# Substitution effects in a minibinder against a cystatin-B-like protein

K18 was the only basic residue on the part of the target contacted by this binder. Around it lay mostly nonpolar and uncharged residues, including V61, T65, Y67, I86, L88 and P89. The target was the cystatin-B-like isoform X1 of *Mobula hypostoma*; proteins of this family are known as inhibitors of cysteine proteases.

Target sequence: MEGQTGTEQIVGGLSSPKKANGDIQAIVELMSSACSVKPAVEKDMDMKLKEYDAKLYCTQVVAGTMYYIKIHIGPGDECIHVKIFIPLPNLGQDTCFGGTQKHKKLSDPIIGF

Starting binder sequence, a 90-residue minibinder: GKITKIELLENVKIDELVEEMKNIVESVEYDEKAFKRIKKIIEEKFENVDAEISDDGNLLEVLYKGYIFWFVAEDGEIKSMYVVKLNLNQ

In the starting model, binder D50 and E52 on strand 2 both formed salt bridges with target K18. Binder W70 and Y82, on strands 4 and 5, covered target L88 and P89, while L86 and L88 near the binder's C-terminus reached target I27 and L30.

All structures and effects described here were computed, and none has been tested by experiment. Each variant was compared with the parent sequence, meaning the best-ranked design at that point.

## S54N + L88M

The variant combined S54N, in a loop, with L88M, near the C-terminus. Its predicted affinity was essentially unchanged, and the parent sequence was kept. Binder residue 54 rested against target V61 before and after the substitution. At position 88, the leucine had touched target L30, whereas the methionine touched target A26. Both side chains are nonpolar and similar in size, which may be why the shift cost little.

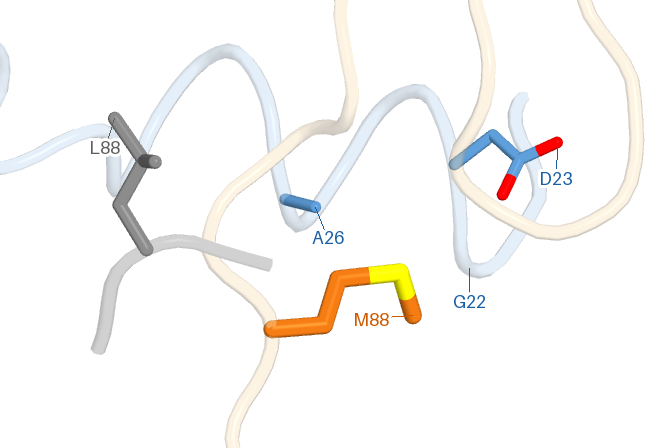
Close-up of L88M, with the old binder laid onto the new pose; the old side chain is gray, the new one orange, and target residues G22, D23 and A26 are blue. Throughout, dashed lines are the polar contacts of just the one model drawn; the text follows the consensus of the predictions, so the two can differ.

## L86I + L88F

These two substitutions sat close together in the C-terminal loop. Predicted affinity was again about the same, so the parent sequence stood. Binder I86 kept the contact with target I27 and added A26, while F88 had only slight contact with L30, which the original leucine had covered. Both positions remained nonpolar, a likely reason for the small net effect.

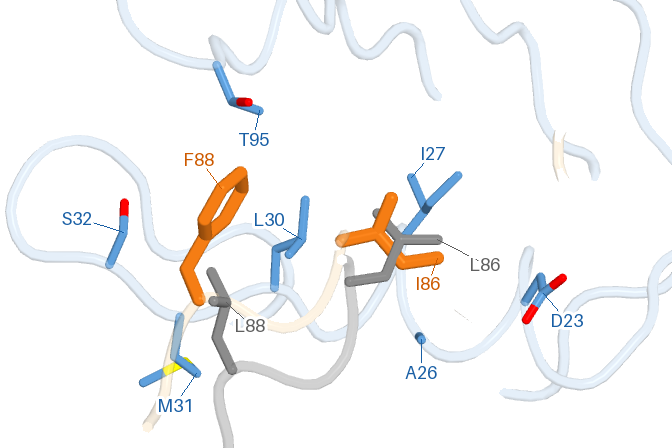
Close-up of L86I and L88F, with target residues D23, A26, I27, L30, M31, S32 and T95.

## S54I + I68L

S54I placed a nonpolar side chain in the loop, and I68L exchanged one nonpolar residue for another on strand 4. The variant was expected to be a far weaker binder and was not carried forward. In the parent sequence, S54 touched target V61, and I68 lay against target Y67 and I86. The model could not place either new side chain reliably against the target, so the contacts do not explain the drop or show which substitution caused it.

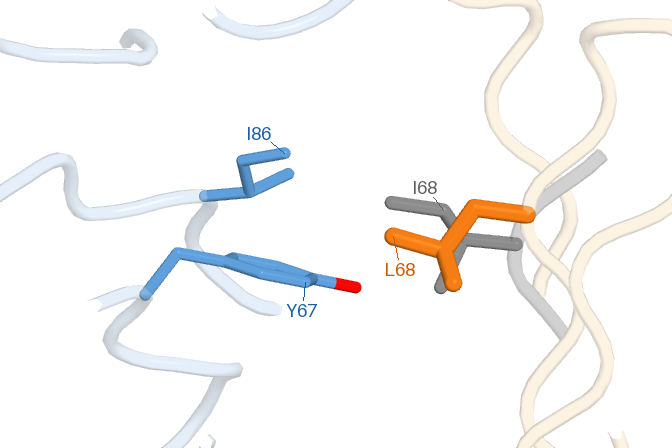
Close-up of I68L, with target residues Y67 and I86.

## E61V + I68V

Both substitutions introduced valine, one on strand 3 and one on strand 4. Predicted affinity was lower, and the parent sequence was retained. Binder E61 had touched target V61 and T65 and hydrogen bonded to Y67; its valine replacement kept only the contact with target V61. Binder V68 lost the contacts I68 had made with Y67 and I86. Nearby, W70 gave up its hydrogen bond to T65. Valine cannot hydrogen bond through its side chain and is smaller than isoleucine, so either substitution could have contributed.

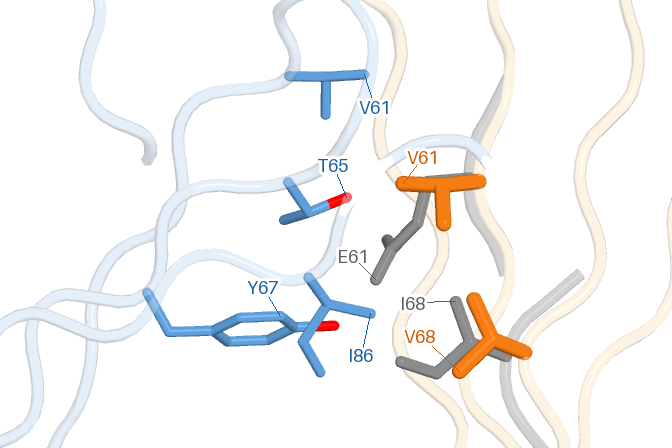
Close-up of E61V and I68V, with target residues V61, T65, Y67 and I86.

## L9Y + V72E

L9Y changed a strand 1 residue at the interface, while V72E changed a strand 4 residue with no lasting target contact. This variant was expected to be a stronger binder, and it became the new parent sequence. Both L9 and its tyrosine replacement lay against target P89. Tyrosine offers a larger, aromatic surface, which often suits proline, but the pair was not separated. E72 made no lasting contact either, so any contribution from it was not visible at the interface.

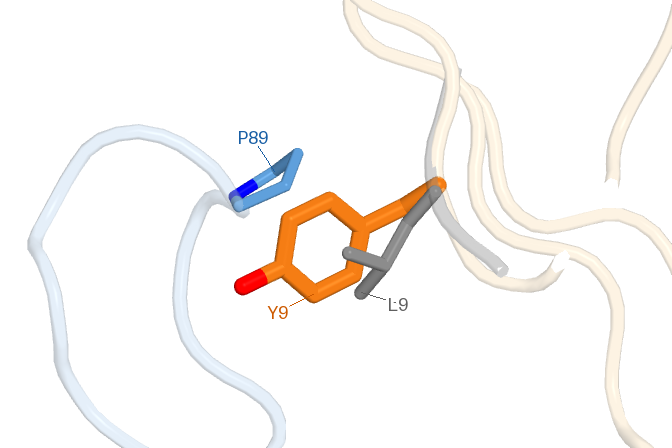
Close-up of L9Y, with target residue P89.

## D50V + I53V

Both substitutions were on strand 2. The variant was expected to be a weaker binder, and the parent sequence was kept. Binder D50 had formed a salt bridge with target K18 and a hydrogen bond to Y57; V50 retained only the contact with Y57. Position 53 had slight contact with target V61 in both forms. Binder E43 gained a salt bridge with K18, but this did not restore the predicted affinity. The loss of a negative charge facing a lysine is the likeliest reason.

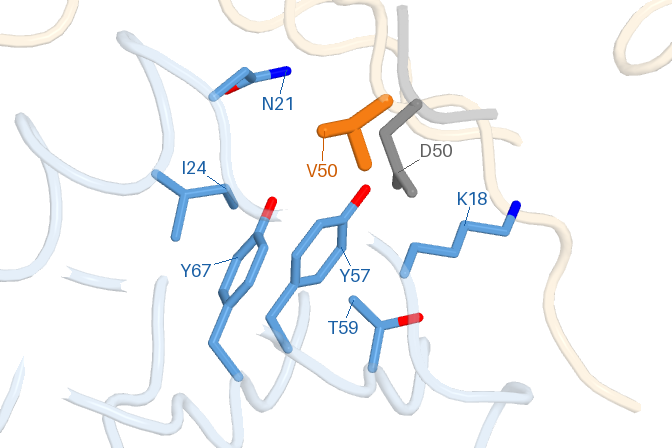
Close-up of D50V, with target residues K18, N21, I24, Y57, T59 and Y67.

## E29K + I53V

E29K reversed a charge in a loop, and I53V shortened a strand 2 side chain. Predicted affinity was effectively unchanged, so the parent sequence remained in place. Residue 29 had no lasting contact with the target in either form, and residue 53 again came only marginally near target V61. With so little of the interface involved, a small effect is unsurprising. Binder L63 did gain contact with target Y67.

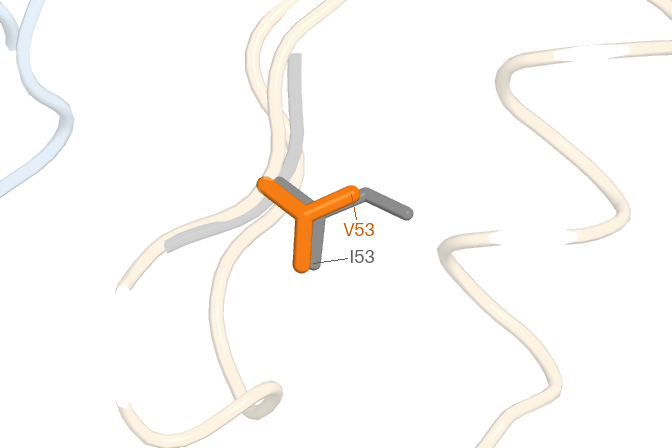
Close-up of I53V, with no target residue close enough to be drawn.

## E52Q + L59Y

E52Q removed a negative charge from strand 2, and L59Y enlarged a strand 3 side chain. Predicted affinity was far lower, and the variant was dropped. Binder E52 had formed a salt bridge with target K18 and lain against S15; Q52 had only weak contact with that area. Binder Y59 still touched target L88 but lost V61. Glutamine carries no charge to pair with lysine, which may account for part of the drop, though L59Y could have contributed as well.

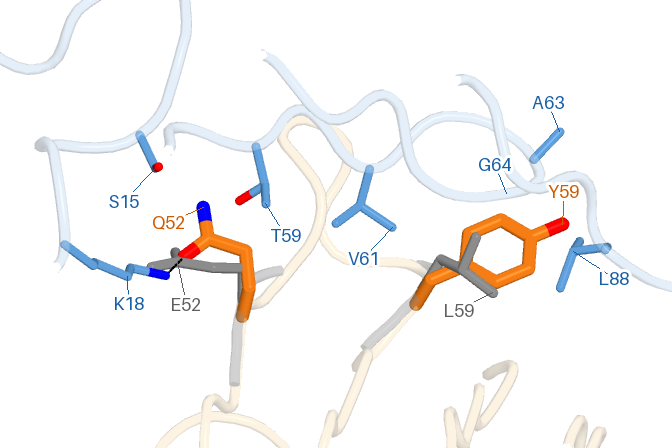
Close-up of E52Q and L59Y, with target residues S15, K18, T59, V61, A63, G64 and L88.

## I68M + V84A

The substitutions fell on strands 4 and 5. The variant was expected to be a weaker binder, leaving the parent sequence in place. Binder M68 kept the contact with target I86 and added Y67, so its own contacts do not suggest a loss. A84, by contrast, no longer reached target P89, which V84 had covered; alanine's smaller side chain is a plausible reason. W70 also lost its hydrogen bond to T65 and its contact with I86.

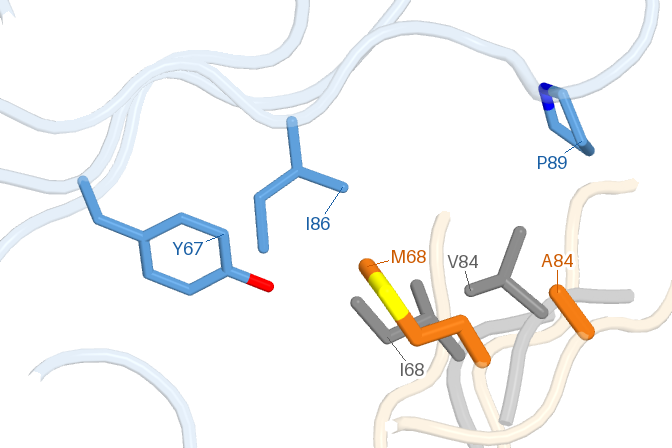
Close-up of I68M and V84A, with target residues Y67, I86 and P89.

## E61L + L88Y

E61L made a strand 3 position nonpolar, and L88Y placed an aromatic residue with a hydroxyl near the C-terminus. Predicted affinity was lower, and the parent sequence was kept. Binder L61 still touched target V61 and T65, but the hydrogen bond from E61 to Y67 was gone. Binder Y88 kept the contact with target A26 and lost the one with E29. Leucine's inability to replace the lost hydrogen bond may have mattered, although L88Y was not tested separately.

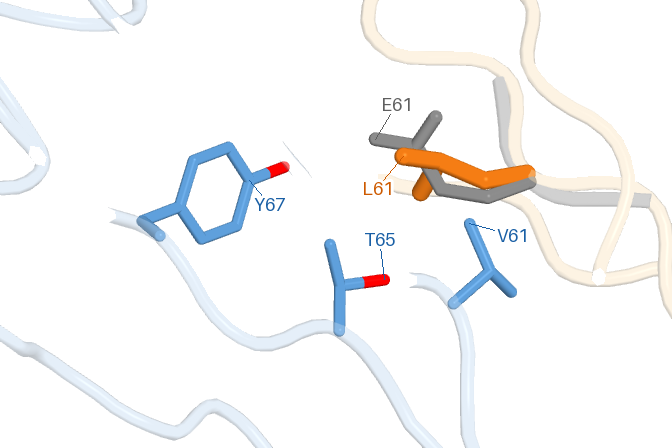
Close-up of E61L, with target residues V61, T65 and Y67.

## I68F + W70Y

This variant changed two strand 4 residues, giving F68 and Y70. It was expected to be a weaker binder and was not adopted. Binder F68 touched both target Y67 and I86, whereas I68 in the parent sequence had touched only I86. Binder Y70 kept the hydrogen bond to T65 and the contacts with G64, L88 and P89, but lost I86. Tyrosine has a smaller aromatic surface than tryptophan, a possible reason for the decline. Binder Y82 also lost its hydrogen bond to N90.

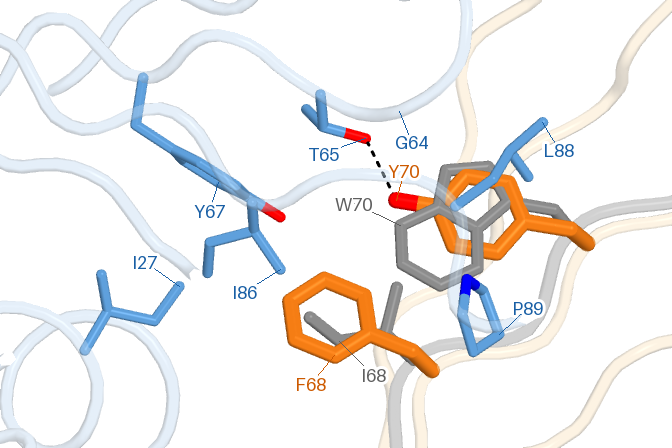
Close-up of W70Y and I68F, with target residues I27, G64, T65, Y67, I86, L88 and P89.

## E52K + E61K

Two glutamates, on strands 2 and 3, were replaced by lysines. The variant was expected to be a far weaker binder, and the parent sequence stood. E52 had paired with target K18, and E61 had hydrogen bonded to Y67. Neither lysine had a dependable modelled position, so no new contacts can be described. Adding positive charge near target K18 would be expected to cause repulsion, but the two substitutions cannot be told apart here.

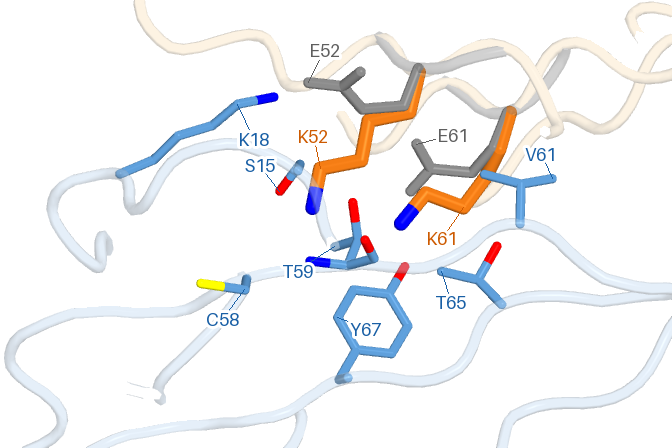
Close-up of E61K and E52K, with the variant laid onto the earlier design's pose and target residues S15, K18, C58, T59, V61, T65 and Y67.

## L59S + L88Q

Both substitutions replaced leucine with a polar residue, one on strand 3 and one near the C-terminus. Predicted affinity was far lower, and the variant was set aside. Binder L59 had covered target V61 and L88; S59 had only slight contact with V61. Binder L88 had touched target A26 and E29, and Q88 made no lasting contact. Loss of nonpolar surface fits the result, without showing how much each position contributed.

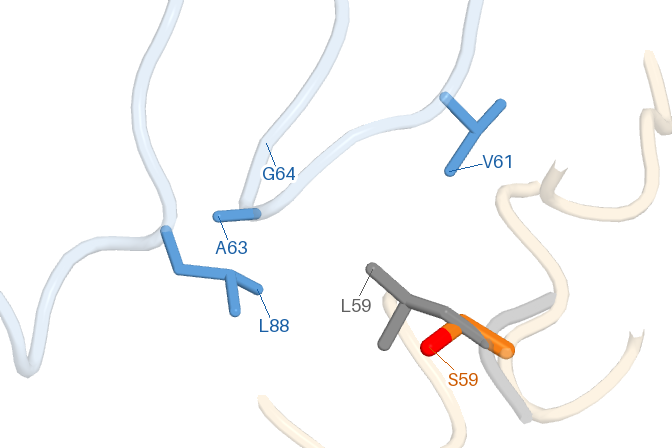
Close-up of L59S, with target residues V61, A63, G64 and L88.

## N48D + E61S

N48D was in a loop and E61S on strand 3. The variant was expected to be a stronger binder and replaced the parent sequence. The backbone of binder D48 hydrogen bonded to target N21, where N48 had made only marginal contact. Binder S61 gave up the hydrogen bond to Y67 but formed one to T65 and stayed against target V61. L63 also gained contact with Y67. Serine is smaller than glutamate yet still polar, which may explain why it was accepted; the benefit cannot be assigned to one substitution.

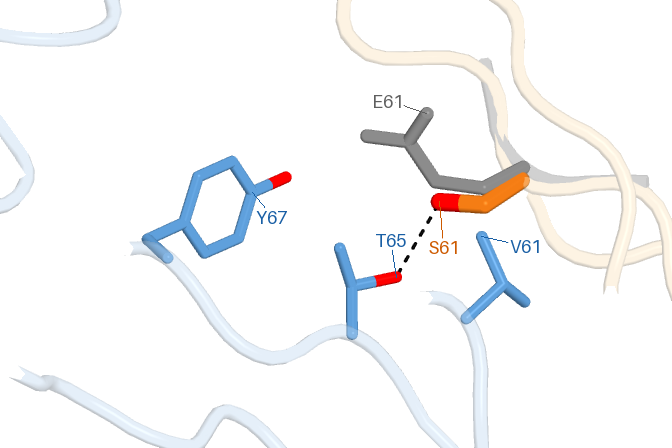
Close-up of E61S, with target residues V61, T65 and Y67.

## I53V + N87P

I53V returned on strand 2, this time with N87P in the C-terminal loop. Predicted affinity was higher, and the variant became the new parent sequence. Residue 53 still had only slight contact with target V61, and P87 came marginally close to L30. Around them, binder L88 gained contact with L30 and N89 with S32, while E52 lost its salt bridge with K18. Proline restricts backbone flexibility, which might have favored this loop arrangement, but the contacts do not settle the cause.

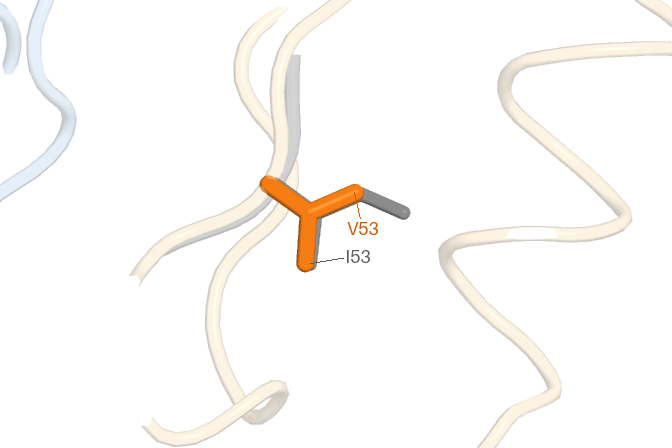
Close-up of I53V, with no target residue close enough to be drawn.

## E7Q + E52K

E7Q removed a charge from strand 1, and E52K reversed one on strand 2. The variant was expected to be a far weaker binder, so the parent sequence was retained. Binder K52 kept the contacts of E52 with target S15 and V61, and Q7 stayed at the margin near N90. D48 lost its backbone hydrogen bond to N21. The contacts of residue 52 alone do not explain so large a drop; a positive charge in the neighborhood of target K18 is a reasonable inference.

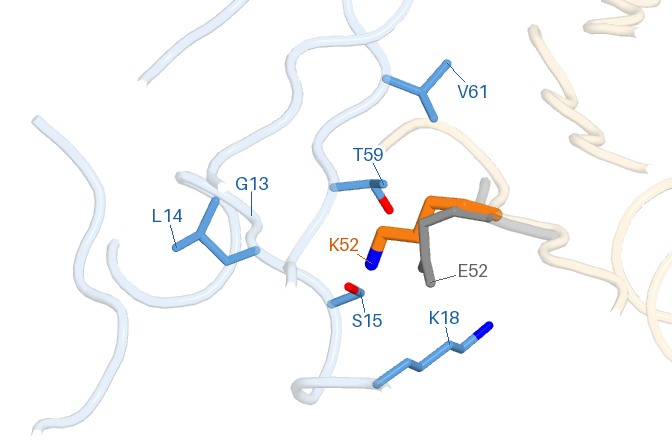
Close-up of E52K, with target residues G13, L14, S15, K18, T59 and V61.

## E43A + L88H

E43A shortened a helix 2 residue, and L88H put a polar ring near the C-terminus. Predicted affinity was lower, and the parent sequence was kept. E43 had only slight contact with target K18, and A43 had none. Binder L88 had covered target L30 and I86, whereas H88 made weak contact with A26. The loss of nonpolar contact at position 88 is a plausible reason, although E43A may have contributed.

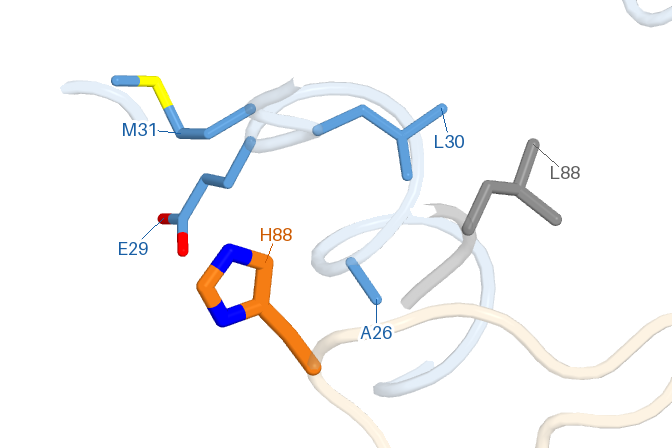
Close-up of L88H, with the old binder laid onto the new pose and target residues A26, E29, L30 and M31.

## K5R + E43Q

K5R preserved a positive charge on strand 1, and E43Q removed a negative one from helix 2. Predicted affinity was about the same, and the parent sequence remained. The slight contacts of K5 with target N90 and of E43 with K18 both disappeared. N89 also lost its contact with S32. These were marginal parts of the interface, consistent with the small effect.

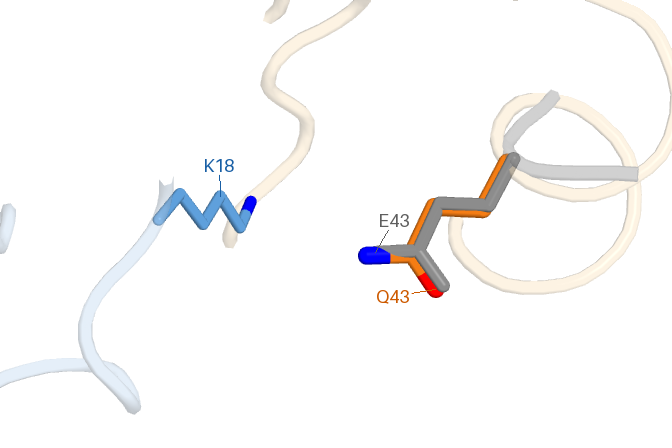
Close-up of E43Q, with target residue K18.

## Y9F + N89D

Y9F removed a hydroxyl from strand 1, and N89D added a charge near the C-terminus. Predicted affinity was practically level with that of the parent sequence, which was kept. Binder F9 still lay against target P89 and also touched N90. D89 lost the contact with S32, but neighboring Q90 took it up. Retaining an aromatic ring beside P89 may explain why little changed.

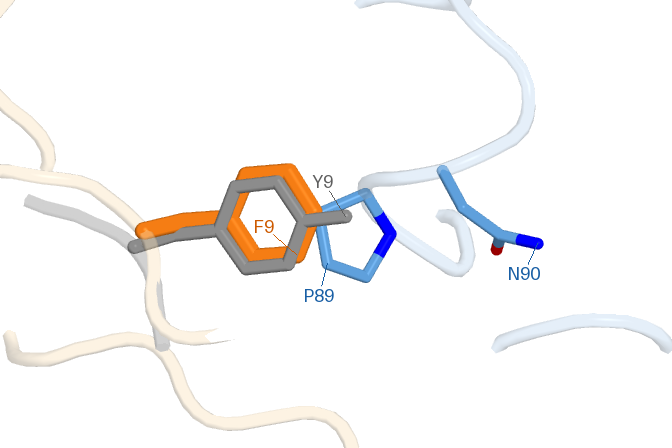
Close-up of Y9F, with target residues P89 and N90.

## The final sequence

The best design carried L9Y + N48D + I53V + E61S + V72E + N87P. Its predicted affinity was much higher than that of the starting design, and its interface was modelled with confidence.

Final binder sequence: GKITKIELYENVKIDELVEEMKNIVESVEYDEKAFKRIKKIIEEKFEDVDAEVSDDGNLLSVLYKGYIFWFEAEDGEIKSMYVVKLPLNQ

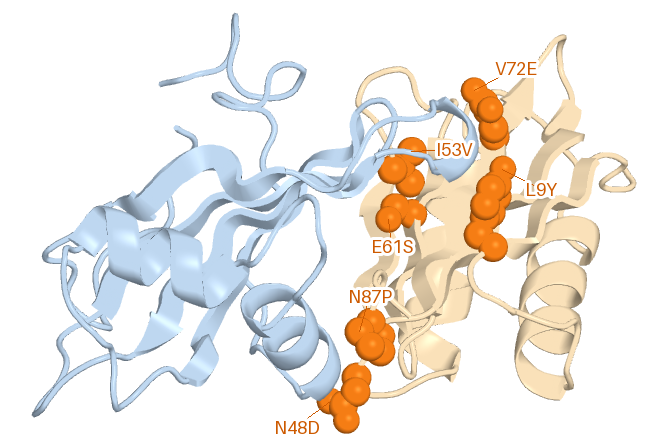
The whole final complex, with the target pale blue, the binder pale orange, and the side chains that differ from the start shown as orange spheres.

## What this target wants from a binder

The predictions favor negative charge on binder strand 2, facing target K18. D50 paired with that lysine in the final model, and its replacement by valine accompanied a loss. E52 is best kept acidic: glutamine or lysine there always accompanied a large predicted loss, although each came with a second substitution.

The central strands favor nonpolar cover. L59 sat over target V61, A63 and L88, and both tyrosine and serine there appeared in much weaker predicted binders. Isoleucine was the best-supported choice at position 68, since leucine, valine, methionine and phenylalanine all came with losses, again in pairs. W70 and V84 covered the region around target I86, L88 and P89, and smaller replacements are best avoided.

Position 61 favored a small polar residue. Serine appeared in a stronger predicted binder, valine and leucine in weaker ones, and lysine in a much weaker one, though its partner E52K may account for much of that. At position 9, an aromatic residue suits target P89, with tyrosine and phenylalanine nearly equivalent.

Near the C-terminus, position 88 tolerated leucine, methionine and phenylalanine, while tyrosine, glutamine and histidine accompanied losses. I53V appeared in weaker, unchanged and stronger variants, so its partners or the surrounding sequence probably mattered more. The separate contributions of N48D, V72E and N87P remain unresolved.